Side-chain recognition between a minibinder and FlgC

The starting design is a 64-residue minibinder that lays two helices against a helical face of FlgC, a flagellar basal-body rod protein from Pseudomonadota.

Target sequence: MSKIVYLLFCLVLHSLSASAGNGGLLDSLEISAAGMKVQSKRMSIVSQNMANADATGILPGETPYQRKIIFFKLKPDRKTGIDLVQVYKISKDQSDFQVKFDPKHPAADSRGYVLYPNVDRLVETMDAKEAQRSYEANMNALEISKSMVKQTLDILR

Starting design: DSLLAFLLFRLLFLLQVRAMIERIMKVQEEFGHDDPDDREFNQEQLRGVNKAIAKTAKAIKALQ

This is the structural model for those sequences.
């Protein structure tokens, strides 16, 4: 009887230890860190687009700055075995450039038209706000993990 | 024997908590969210868990 109780207790302890060792808090930390990283890169790309929204060519008919697009993917992390988000690639937006009539502009073609970047500042601003919200959500999850560690230690003291 | 099993579980769990604290510190440093208050908070938690680990290890040794 006591041997059976001991075995069951050890089995429960092993399950709890394995769960704690592979547990959701450490996985949550890795998910949050990966999210913060990709959203920080996304904000950087948006900032580049906004900074170059009026960057025309300097020669007649020359192509202007082309909007950058960021793509994400989920990749299994070798350390944890969970899927973590990461940057897959950064590409150029294939949408049409804006065309504006400005015959005095150095980049004006023979008809007086200038190619402007395919960047819409309102769209970029909205994308920046979404990236910031996602970053802050991941940062808040990290702060929750810190609070849970403190509470756990207070109980164990 | 049940006391020994309890102390072994406590030790393993405390080691996991220490790993959590160390990872939080590394993440906050990487993203620049490690101002002096955050560093002190994390260091205090790390000191607390190390003290608890040492106390638990001493208790296990006393049973053997």
């Amino acid at each position: 009887m006591s041997k059976i109780v001991y075995l069951l207790f050890c089995l429960v302890l092993h399950s709890l230890s394995a769960s704690a060792g592979n547990g959701g808090l450490l996985d949550s930390l890795e998910i949050s860190a990966a999210g913060m990283k990709v959203q920080s890169k996304r904000m950087s790309i948006v900032s580049q687009n906004m900074a170059n929204a009026d960057a025309t060519g300097i020669l007649p008919g020359e192509t202007p700055y082309q909007r950058k697009i960021i793509f994400f993917k989920l990749k299994p992390d070798r350390k944890t075995g969970i899927d973590l988000v990461q940057v897959y690639k950064i590409s150029k937006d294939q949408s049409d450039f804006q065309v504006k009539f400005d015959p005095k502009h150095p980049a004006a073609d023979s008809r007086g038209y200038v190619l402007y970047p395919n960047v819409d500042r309102l769209v970029e601003t909205m994308d920046a706000k979404e990236a910031q919200r996602s970053y802050e959500a991941n940062m808040n999850a990290l702060e929750i993990s810190k609070s849970m560690v403190k509470q756990t230690l207070d109980i164990l003291r | 024997d049940s006391l020994l099993a309890f102390l072994l579980f406590r030790l393993l769990f405390l080691l996991q908590v220490r790993a959590m604290i160390e990872r939080i510190m590394k993440v906050q440093e990487e993203f620049g969210h490690d101002d002096p208050d955050d560093r002190e908070f994390n260091q205090e938690q790390l000191r607390g868990v190390n003290k608890a680990i040492a106390k638990t290890a001493k208790a296990i040794k006393a049973l053997q």

The binder's first helix runs along a largely hydrophobic strip that includes target L25, L29, L142, V149, L153 and L156, with binder R23 forming a salt bridge to target E30. In the connecting loop, binder H33 hydrogen-bonds to target Y135. The second helix covers target K146, K150 and L153. All structures and outcomes here are computed predictions, and no binding has been measured. Each trial edits the baseline, the best binder up to that point.

1. Once M20->A is adopted, the binder is predicted to hold the target more tightly. The first-helix methionine lies against target L25, L26, L29 and V149, whereas alanine only grazes the last three. A gain despite less contact suggests that methionine crowds this spot. The edit enters the baseline.

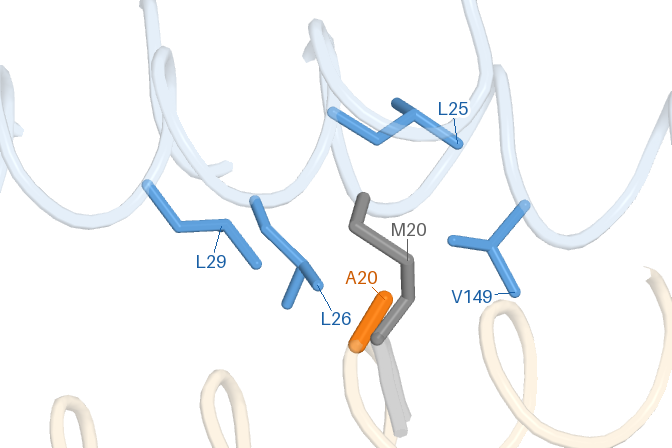
M20->A beside target L25, L26, L29 and V149, with the old side chain gray, the new one orange and target residues blue. Here and below, any dashes link polar atoms that lie close in one sampled model; a bond that most other predictions lack is treated as absent in the text.

2. For I24->Y, the predicted call is far worse. Isoleucine sits mid-interface against target L29 and K146, and the tyrosine variant cannot be placed reliably on the target. The ring is probably too large for the site, and isoleucine stays.

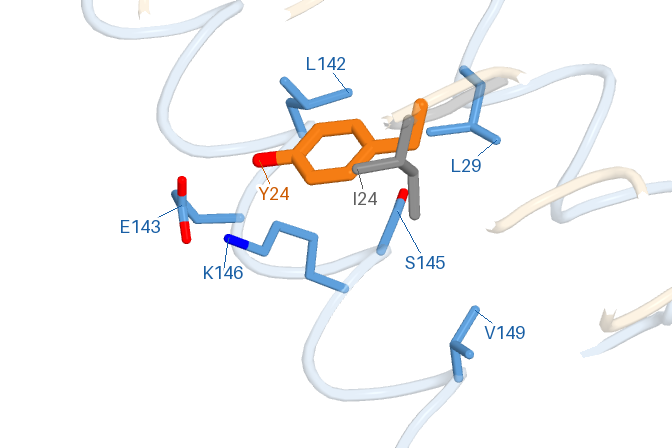
I24->Y laid onto the earlier pose, near target L29, L142, K146 and V149.

3. The modelled effect of V27->I on binding, judged against the baseline, is an improvement. Isoleucine keeps valine's contacts with target A33 and L142 and also reaches L29, while binder A19 settles against target L26. The extra carbon appears to fill spare hydrophobic space, and the edit is carried forward.

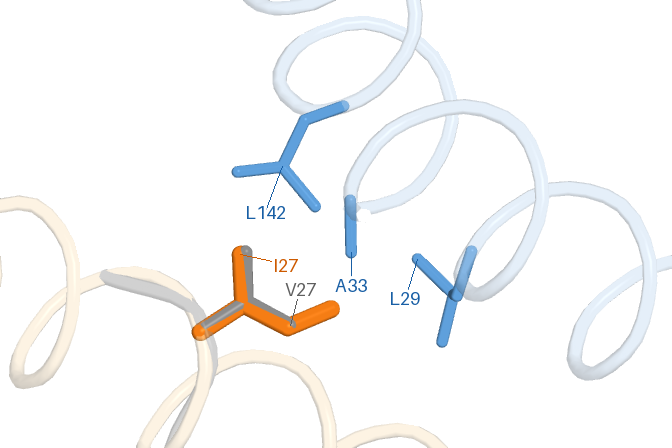
V27->I with target L29, A33 and L142, the old binder laid onto the new pose.

4. Against the baseline, R23->H gives weaker predicted binding. Both first-helix side chains touch target L29 and E30, but the salt bridge to E30 becomes a hydrogen bond. Short and mostly uncharged, histidine is probably a poorer partner for the carboxylate, so arginine remains.

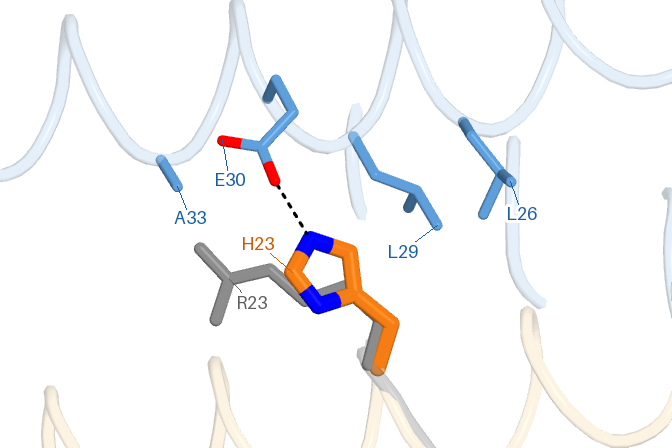
R23->H near target L26, L29, E30 and A33.

5. After L14->K, predicted binding deteriorates sharply. The first-helix leucine rests on target L156, and with lysine no dependable binding arrangement emerges. A charge is likely to be costly on this nonpolar patch, and the edit is dropped.

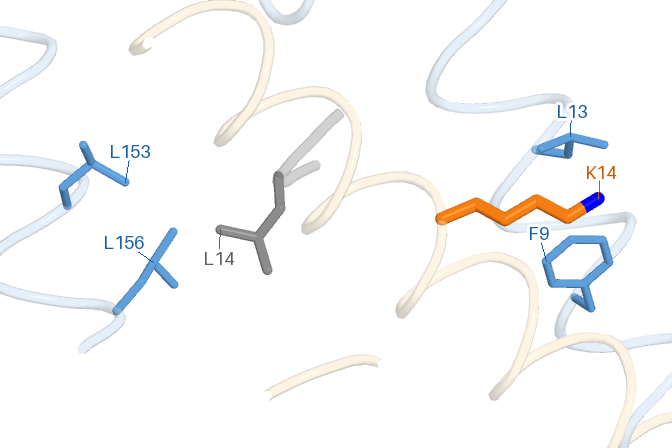
L14->K laid onto the earlier pose, near target F9, L13, L153 and L156.

6. With Q16->T in place, the binder is expected to bind much as before. Glutamine brushes target L16 and N22, while threonine sits more firmly against N22. This peripheral contact seems to count for little, and the baseline stands.

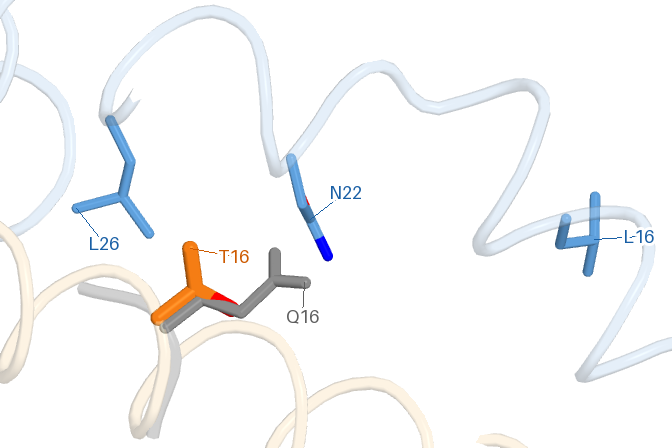
Q16->T near target L16, N22 and L26.

7. The computed call on L8->M is no real difference. Either side chain, early in the first helix, leans on target F9. One flexible hydrophobic group apparently serves as well as the other, and leucine is retained.

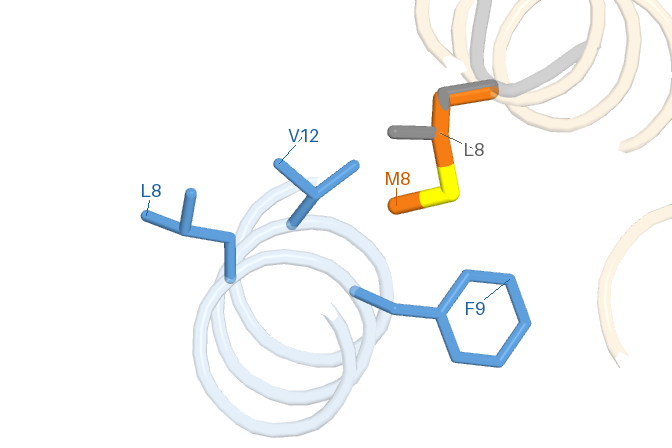
L8->M with target L8, F9 and V12, the old binder laid onto the new pose.

8. The predicted effect of L12->H is roughly neutral. Leucine touches target F9 and L13, but histidine finds no lasting partner, and binder F13 trades target T152 for S17. The leucine's contacts look dispensable, though the edit is not adopted.

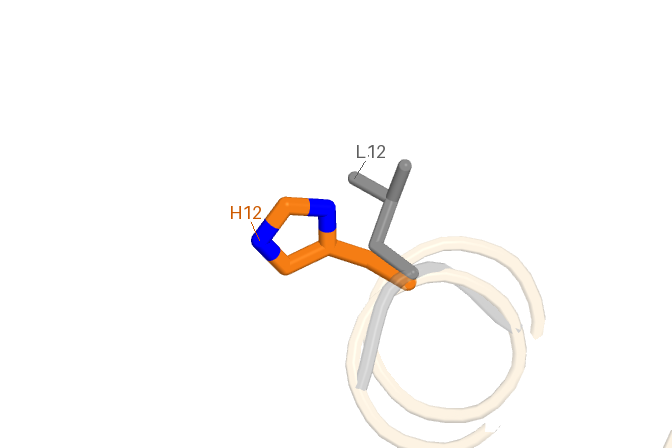
L12->H, with the old binder laid onto the new pose and no target residue close enough to draw.

9. L4->E and the baseline are about equivalent in predicted binding. Neither residue, near the binder's N-terminus, keeps steady contact with the target, so the added negative charge presumably has little to act on. The baseline is unchanged.

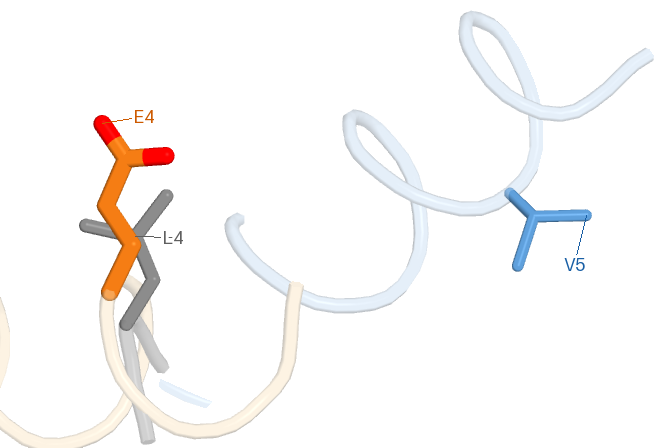
L4->E near target V5.

10. Modelled binding after L12->I remains comparable. Like histidine, isoleucine gives up the contacts with target F9 and L13. Farther along, binder Q28 gains a hydrogen bond to target K146, without evident benefit. Position 12 again appears tolerant and keeps its leucine.

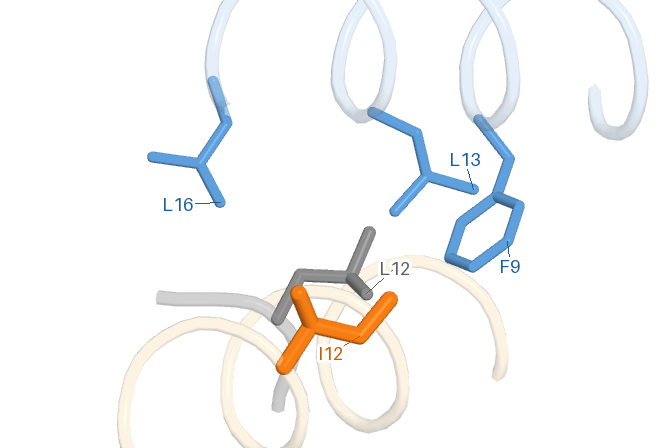
L12->I near target F9, L13 and L16.

11. With Q45->Y, the binder is predicted to bind far more loosely. This second-helix position still touches target K150 and L153, and tyrosine adds a hydrogen bond to D154, but binder Q28 no longer lies against target K146. The rigid ring may disturb the wider fit, although the contacts hardly explain so large a loss. Glutamine stays.

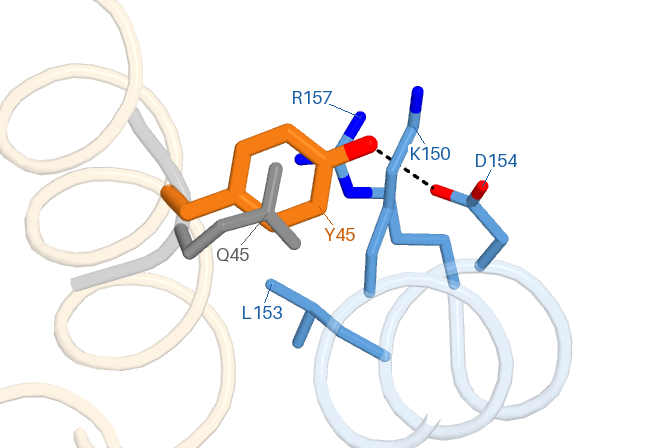
Q45->Y near target K150, L153, D154 and R157.

12. For I24->M, the computed call is far worse. Methionine meets the same target L29 and K146, yet binder A19 parts from target L26 and binder Q28 loses its packing against target K146. Taken with the tyrosine result, this suggests a site that needs isoleucine's compact, branched shape as well as its hydrophobicity. The edit is discarded.

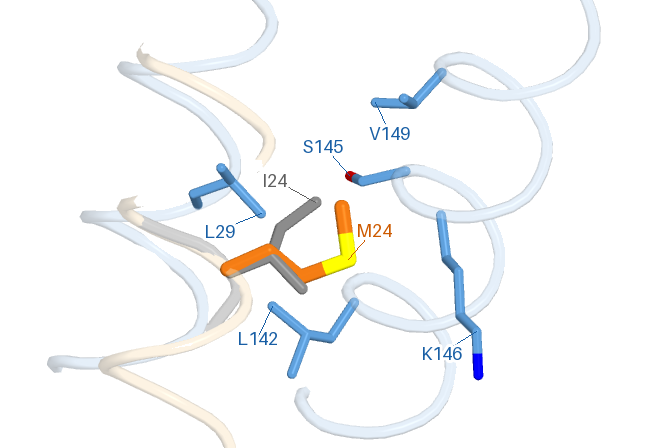
I24->M among target L29, L142, S145, K146 and V149.

13. The expected effect of V17->F is a reduction in binding. The first-helix valine touches target L153, while phenylalanine also reaches L25, V149 and T152. Binder Q45 comes away from target L153, so the ring may win its contacts by wedging the surfaces apart. Valine is kept.

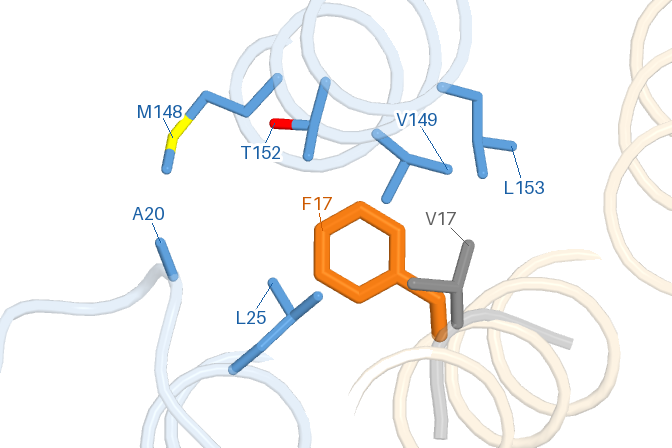
V17->F among target L25, V149, T152 and L153.

14. Set against the baseline, L4->K is about equivalent in predicted binding. Lysine, like leucine and glutamate, makes no persistent target contact. Indifference to either charge fits a position outside the interface, and the edit is not taken up.

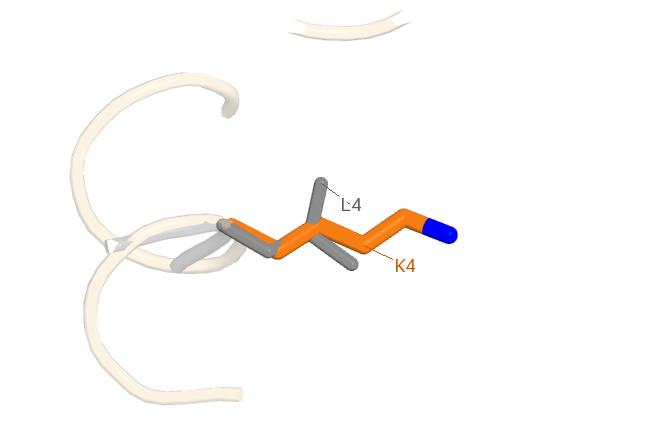
L4->K, with the old binder laid onto the new pose and no target residue within drawing range.

15. Predicted binding after H33->W deteriorates greatly. In the loop, tryptophan keeps target M139 and reaches M36 and L142, but loses histidine's hydrogen bond and packing with target Y135. Binder E30 gains a salt bridge to target K37, while binder A19 and Q28 lose their packing on target L26 and K146, respectively. The larger ring seems to sacrifice a polar anchor and shift the first helix. Histidine remains.

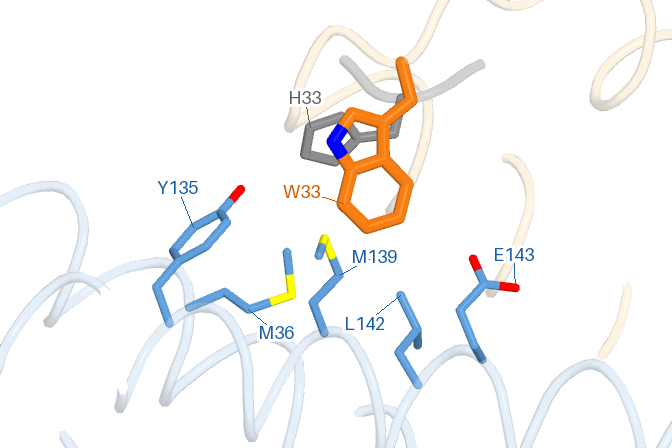
H33->W near target M36, Y135, M139 and L142.

16. Once A20->V is made, the binder is expected to bind about as before. In the current baseline alanine touches target L25, and valine adds N22, L26 and V149. Binder R23 and I24 also gain contacts, while binder A19 loses target L26. The site apparently accepts either small residue, though methionine suits it less. Alanine stays.

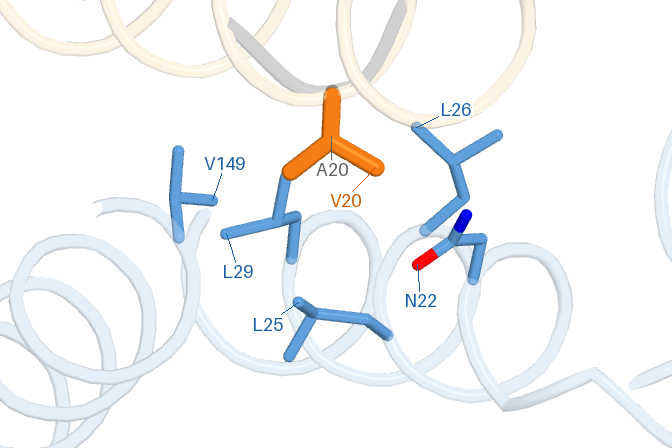
A20->V among target N22, L25, L26, L29 and V149.

17. The modelled call on Q28->D is worse. Glutamine, late in the first helix, hydrogen-bonds to target E143 and lies against K146. Aspartate instead forms a salt bridge with that lysine, which binder D38 and F41 both lose as a partner. Despite added packing along the first helix, the new ion pair seems merely to displace an old one while bringing negative charge near target E143. The edit is set aside.

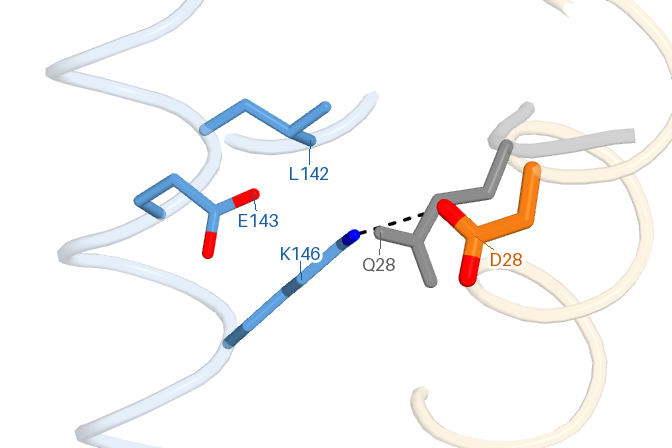
Q28->D near target L142, E143 and K146.

18. The predicted effect of V49->Y is a large reduction in binding. The second-helix valine rests on target L153, and the tyrosine variant has no convincing placement on the target. There is probably too little room for the ring, so valine is retained.

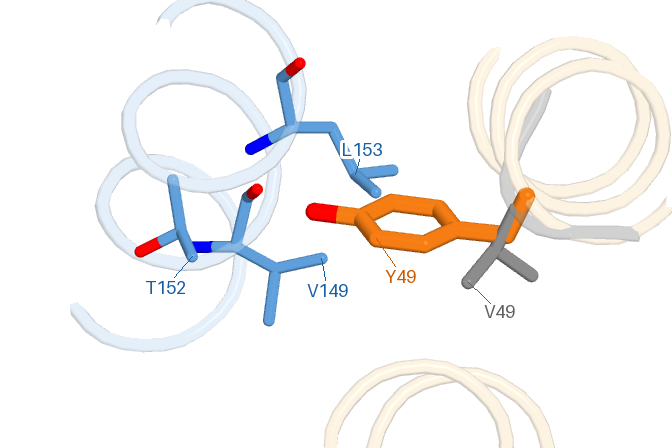
V49->Y laid onto the earlier pose, near target V149, T152 and L153.

19. Compared with the baseline, G48->R gives stronger predicted binding. Glycine has no steady target contact. Arginine reaches from the second helix to lie along target L153, hydrogen-bond to its backbone and form a salt bridge with D154. Binder Q45 gives up target L153, but binder I24 and Q28 gain L142, and Q28 hydrogen-bonds to target K146. The long, charged side chain plausibly suits a border where hydrophobic surface meets an acid. The edit is kept.

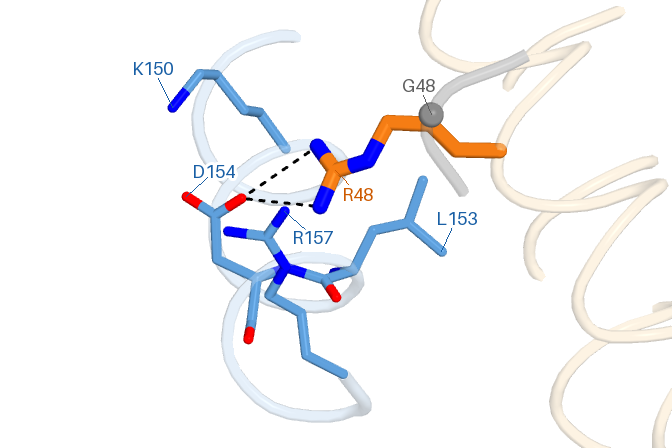
G48->R near target K150, L153, D154 and R157.

The best design overall carries M20->A + V27->I + G48->R. It is predicted to bind far better than the start, with a confidently modelled interface.

Final design: DSLLAFLLFRLLFLLQVRAAIERIMKIQEEFGHDDPDDREFNQEQLRRVNKAIAKTAKAIKALQ

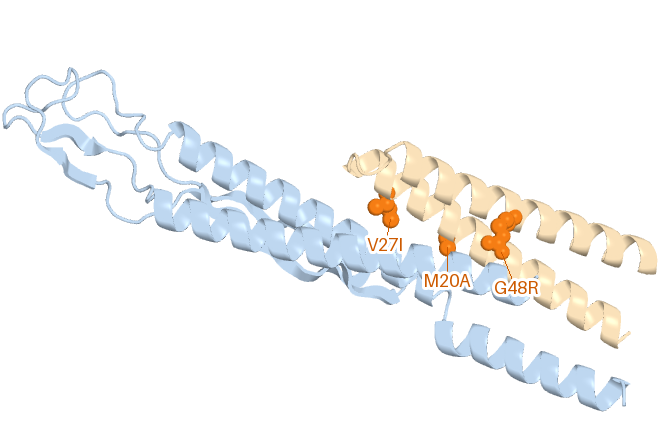
The final complex, with the target pale blue, the binder pale orange and the side chains that differ from the start as orange spheres.

Against FlgC, the predictions favor a closely sized hydrophobic core. In the binder, that means leucine at 14, valine at 17 and 49, alanine or valine at 20, and isoleucine at 24 and 27. Around this core they favor matched polar partners: binder R23 for target E30, binder Q28 for target E143 and K146, binder H33 for target Y135, and binder R48 for target D154 and the L153 backbone. Binder positions 4, 8, 12 and 16 tolerate the edits tried.

The predictions disfavor large aromatic rings at binder positions 17, 24, 33, 45 and 49, methionine at 20 or 24, lysine at 14, histidine at 23 and aspartate at 28. Added contacts alone are a poor guide, and the edits predicted to help appear to relieve crowding, fill a small gap or reach an unused partner.